# A nanobody against bacterial holo-[acyl-carrier-protein] synthase

The starting nanobody sat on bacterial holo-[acyl-carrier-protein] synthase with its CDR3 along exposed strands, while CDR2, the framework and the base of CDR3 cradled a neighbouring helix. Structures and rankings alike were computed, and none was checked by experiment.

Target: MIIGIGTDLCNIDRITTILGKKESGRFIKRLFSCEEIEASSAFSMTKAAFFAKRFAAKEAFVKALGTGFRHSISFQDISISNDSLGAPKVNISGKAALLLEEKKPPRHTLSIHLSLSDDHPWALAFVVIEACPE

Starting nanobody: QVQLVESGGGLVQAGGSLRLSCAASGRTSSVNIFGWFRQAPGKERDIVAAIEVSSGRLYYADSVKGRFTISRDNAKNTVYLQMNSLKPEDTAVYYCNALEINNETNKVSSSWGQGTQVTVSS

Predicted starting complex, target first:
Amino acid sequence: MIIGIGTDLCNIDRITTILGKKESGRFIKRLFSCEEIEASSAFSMTKAAFFAKRFAAKEAFVKALGTGFRHSISFQDISISNDSLGAPKVNISGKAALLLEEKKPPRHTLSIHLSLSDDHPWALAFVVIEACPE
Amino acid sequence: QVQLVESGGGLVQAGGSLRLSCAASGRTSSVNIFGWFRQAPGKERDIVAAIEVSSGRLYYADSVKGRFTISRDNAKNTVYLQMNSLKPEDTAVYYCNALEINNETNKVSSSWGQGTQVTVSS
């Protein structure tokens, strides 16, 4: 059964503007994991879109979780990676994982589905949280 | 799969202390987070404390900060909850939890113990 859905749009030009500022490094380190920042180096010409999609993914996940940013969920608790085929994957840790466990029905496994897309100036993320009986 | 067995619950006077233990067995290397949850009669199950295996990062519910301490003995595969300055509001069944997060499949599964009763009398 579906227990949560979230979507988010992020304006890539907003991220481009932020990346051009003196304090961009502090902003990026606050919102993205070391792994995400490292992966961005392969996207030098599309770095703003790379970060915009991942920011939208974190927002969409929090919306699907249904808690908002109460309980002080960190953006670092949600990290986006890609598998060997390029499909996006959600890496969940810390408080975000604990709040997800509180939402999970007994005797169920959760599956987290993520889709990312961009068409300038927009980055889109769509998250579905599905609970399947064990 | 991971099996969890709690112990250490009981009856204690307000202001007292208890130490809960959770012995983990089976495929414990796949566990990402060990946690303690509690459920009072007629209430939802709430997070109390957790430890993230890879980082050692700790989480505490606001209601227990400064009074409860979670720790882990990796050699014994045992997770502890030291509960000090106990209050009647802490009365609940305490459950050990092991959370497995598979980032390749994006699947999240968990294992639960049977629970141990903690009763704090005024």

Numbering is sequential along each chain rather than by an antibody scheme. Each variant made one swap in the parent, the best design up to that point.

## CDR3 against the helix and strands

S110N ranked far lower than the parent. The serine had hydrogen-bonded to target E101 and K104, and with asparagine no reliable pose emerged. Asparagine can make such bonds too, so its greater size or different geometry was probably at fault.

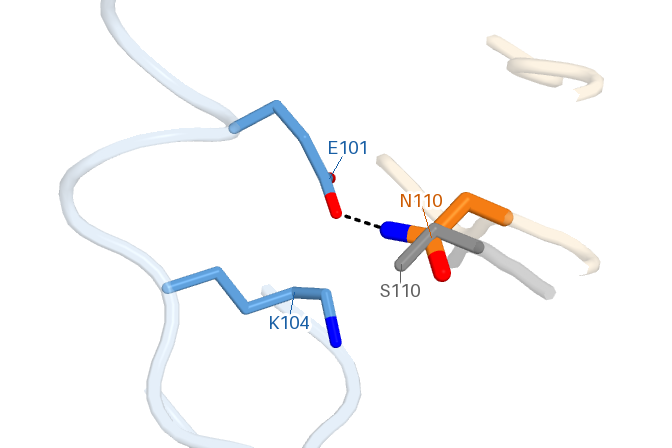
S110N near target E101 and K104, with the old side chain gray, the new one orange and target residues blue. Here and below, any dashes link polar atoms that lie close in one sampled model; some don't hold up in repeat predictions, and the text doesn't count them.

E100L was a better predicted binder and became the parent. Neither side chain kept steady contact with the target, although binder I33 now packed against target L98. The benefit was presumably indirect, perhaps through the shape of CDR3.

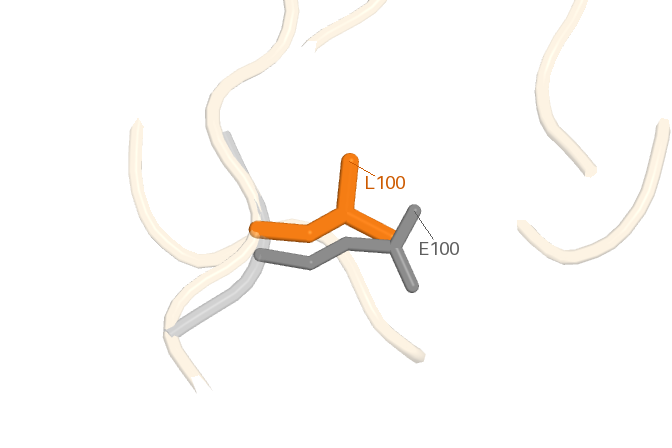
E100L, with no target residue close enough to draw.

Next door, L99R ranked much lower. Leucine had rested on A97 and E101 of the target helix, and the arginine variant could not be placed with confidence. Despite the nearby glutamate, a long, charged side chain seemed a poor substitute for compact hydrophobic packing.

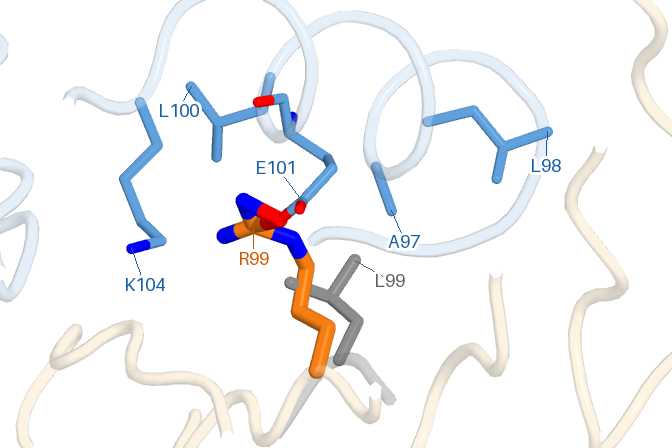
L99R beside target A97, L98, L100, E101 and K104.

V108R was also a far poorer predicted binder. Valine had packed on target L100 while its backbone paired with target L110. Arginine left no convincing pose, plausibly because it brought charge into these nonpolar surroundings.

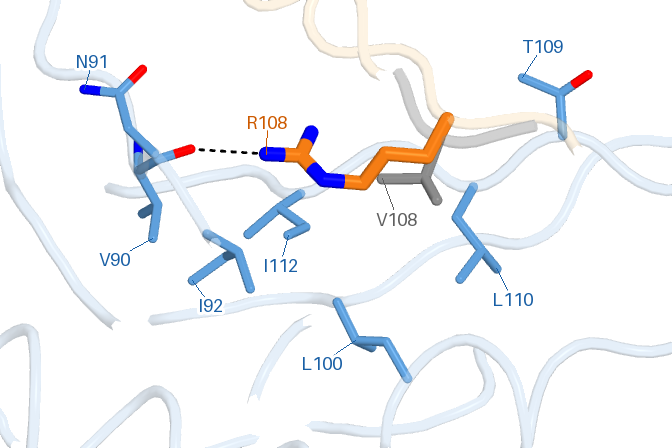
V108R among target residues including I92, L100, L110 and I112.

With N97K, the ranking again fell steeply. Asparagine had both packed against and hydrogen-bonded to target E101. Lysine might have offered a salt bridge, but the complex became uncertain, suggesting that a short, neutral partner fitted better.

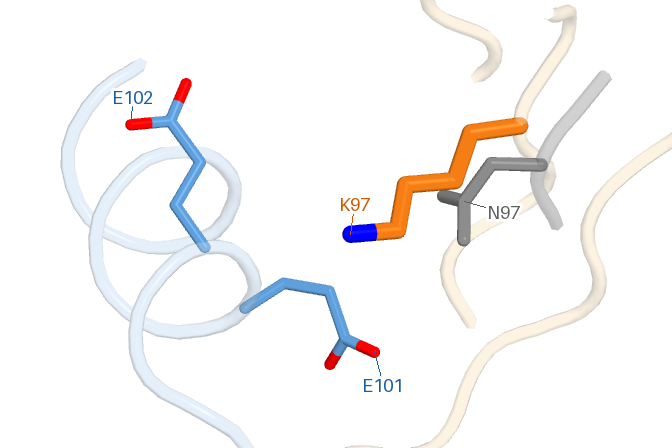
N97K near target E101 and E102.

N103Y ranked lower, though less drastically. Tyrosine still packed on target N91 but lost the asparagine's hydrogen bond to it. New packing between binder I101 and target I92 apparently did not compensate.

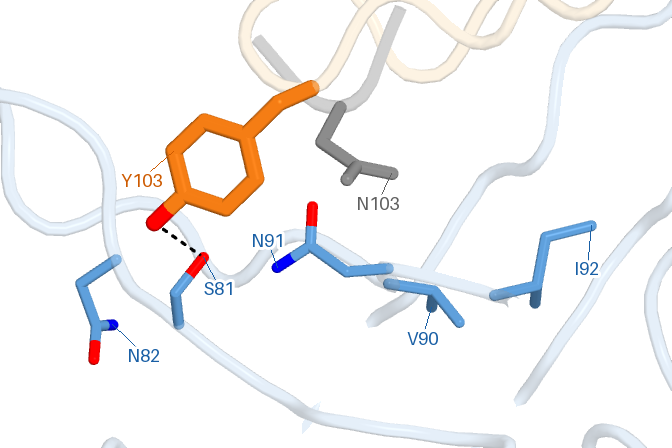
N103Y with target S81, N82, V90, N91 and I92.

## The CDR2 flank

A50W ranked about level with the parent and was not kept. Alanine had touched target L98, and tryptophan reached G94 as well. Meanwhile, binder I33 lost its packing on L98, binder I47 lost its backbone hydrogen bond to target E102, and binder D46 no longer sat near that like-charged glutamate. Gains and losses may have cancelled.

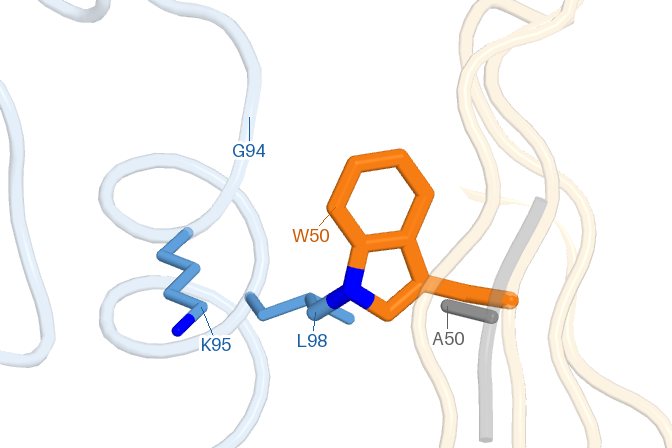
A50W beside target G94, K95 and L98.

R57N left the ranking essentially unchanged, and the parent stayed. Arginine's salt bridge to target D77 disappeared and asparagine found no lasting contact, implying that the bridge contributed little.

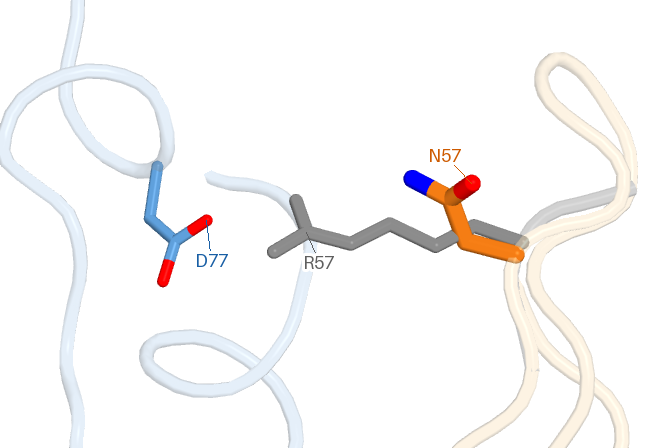
R57N near target D77.

## CDR3 along the strand edge

K107G was a much poorer predicted binder. Lysine had packed on target T109 and hydrogen-bonded to S111, whereas glycine only grazed target L110, although binder N106 gained a hydrogen bond to the backbone of target I112. Besides removing the side chain, glycine may have loosened this stretch of the loop.

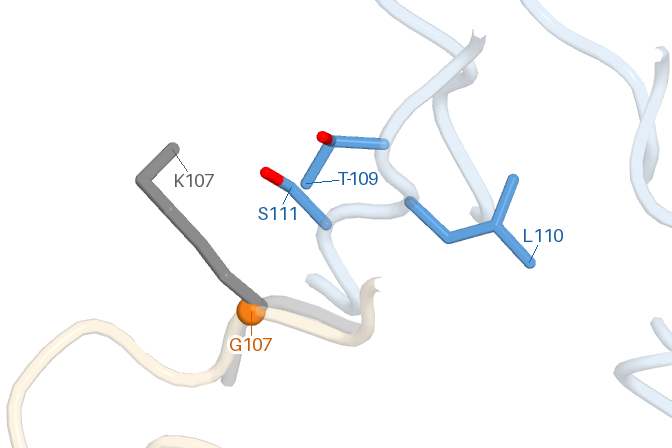
K107G alongside target T109, L110 and S111.

N106Q ranked higher and was carried forward. Glutamine preserved the packing on target K89, the hydrogen bond to the V90 backbone and the backbone pairing with I112, while packing on V90 and I112 receded. No new contact explained the gain, though the longer amide may have reached its partner with less strain.

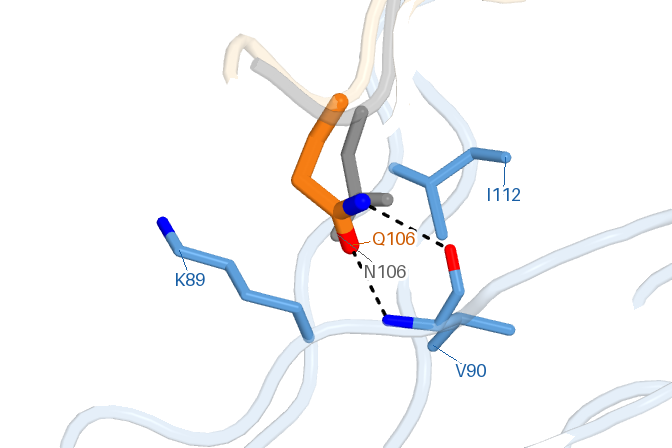
N106Q with target K89, V90 and I112.

## CDR1 and CDR2 around the start of the helix

R57K made no real difference to the ranking and was set aside. Lysine retained the positive charge but not the bridge to target D77, and had no persistent partner. As with asparagine, that contact looked dispensable.

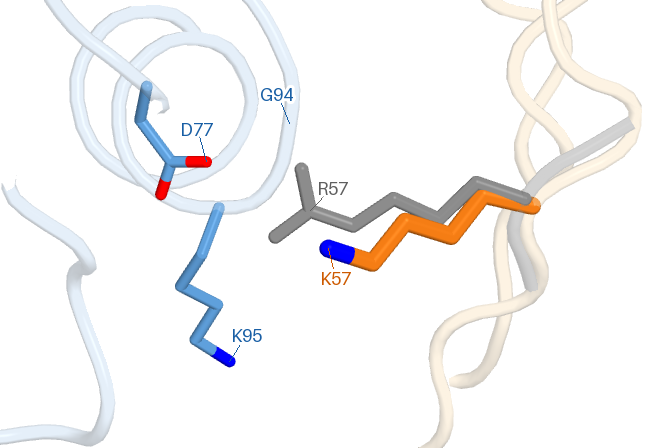
R57K near target D77, G94 and K95.

I33Y, in CDR1, gave a better predicted binder and the next parent. Isoleucine had only brushed target G94, A97 and L98. Tyrosine packed on S93, A97 and L98 and hydrogen-bonded to the G94 backbone, so a ring with a polar tip appeared well matched to the helix entrance. Elsewhere, binder F37 gained packing on target E102, while binder E52 lost its bond to G94 and R57 its salt bridge.

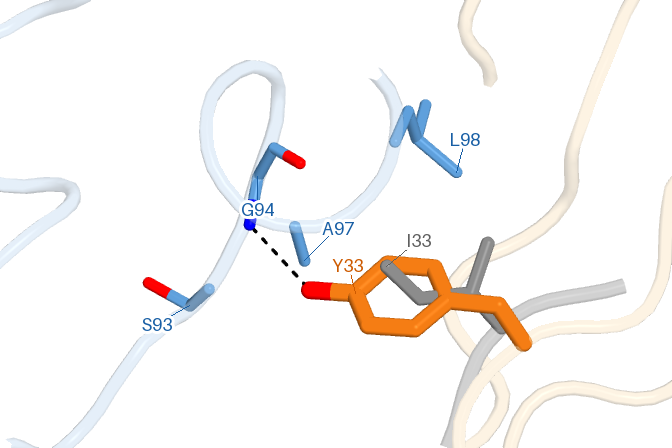
I33Y against target S93, G94, A97 and L98.

A50E ranked far lower. Glutamate still packed on target L98, but binder Y33 no longer did. The R57 bridge returned, binder Q106 packed on target I112 and binder D46 lay clear of target E102, yet none of this made up the loss. Since tryptophan had been tolerated in an earlier parent, charge against the leucine was a likelier problem than size.

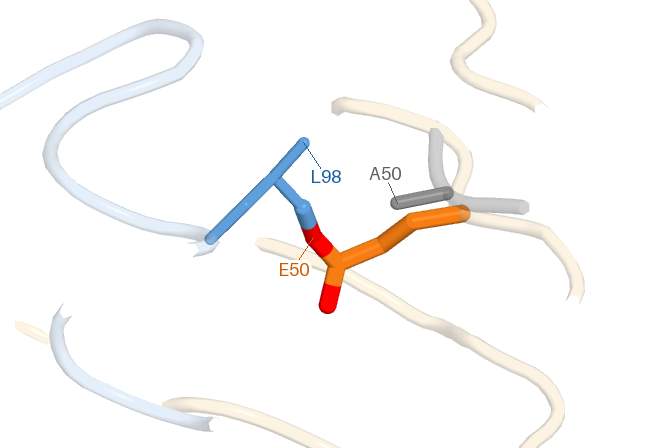
A50E beside target L98.

## Nonpolar contacts of CDR3

L99D proved a far poorer predicted binder. Leucine's packing on target A97 and E101 gave way to a complex with no dependable pose. Aspartate could repel E101, but arginine had fared badly too, pointing to the loss of hydrophobic packing as the shared cause.

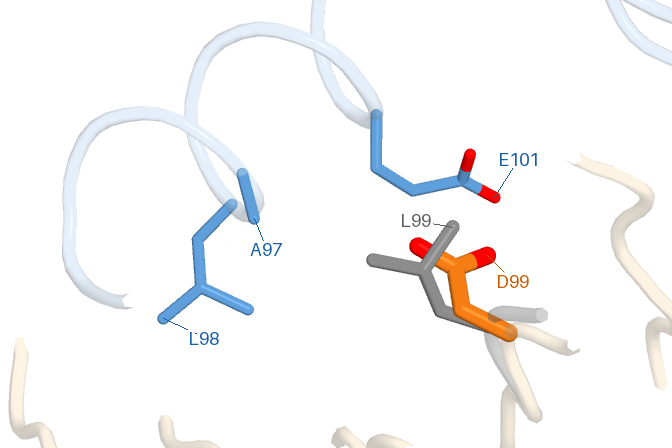
L99D laid onto the earlier design's pose, with target A97, L98 and E101.

V108D likewise ranked much lower. The backbone pairing with target L110, by then valine's only steady contact, survived. However, binder Y33 lost its packing on target A97, and binder K107 its hydrogen bond to target S111. Together with V108R, this suggested that charge of either sign was unwelcome here and could unsettle the wider interface.

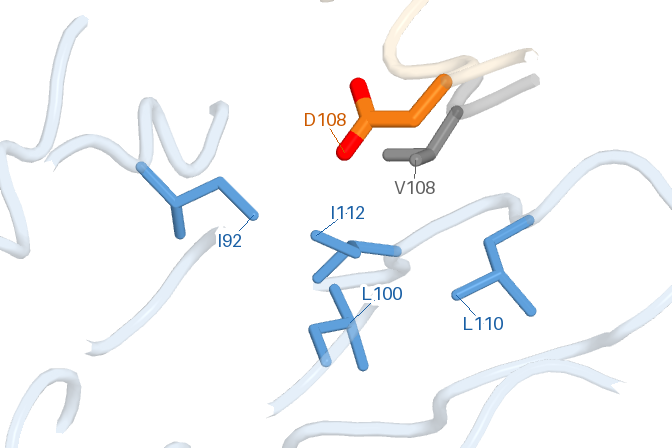
V108D among target I92, L100, L110 and I112.

## What the target wants from a binder

The best design combined I33Y, E100L and N106Q. It ranked far higher than the start and had a confidently predicted interface.

Final nanobody: QVQLVESGGGLVQAGGSLRLSCAASGRTSSVNYFGWFRQAPGKERDIVAAIEVSSGRLYYADSVKGRFTISRDNAKNTVYLQMNSLKPEDTAVYYCNALLINNETQKVSSSWGQGTQVTVSS

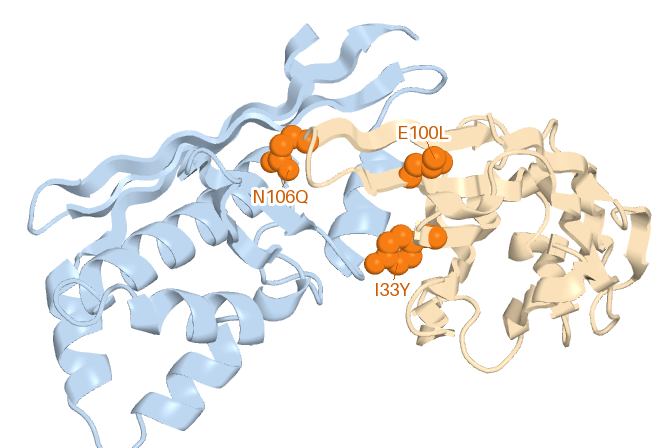
The final complex, with the target pale blue, the binder pale orange and side chains that differ from the start as orange spheres.

On the helix, the predictions favored hydrophobic cover for target A97 and L98, with tyrosine at binder position 33, leucine at 99 and an uncharged residue at 50. Target E101, flanked by binder F37 and W112, preferred the small polar partners N97 and S110 to the longer ones tried.

Along the strands, they favored backbone pairing with target L110 and I112, supported by nonpolar V108 and the longer amide of Q106 in the binder. Binder N103 and K107 supplied hydrogen bonds to target N91 and S111. Away from direct contact, leucine outranked glutamate at binder position 100, while the salt bridge from 57 was optional.

The changes to avoid, by these predictions, were charge at binder positions 99 and 108, glutamate at 50, lysine at 97, asparagine at 110, tyrosine at 103 and glycine at 107.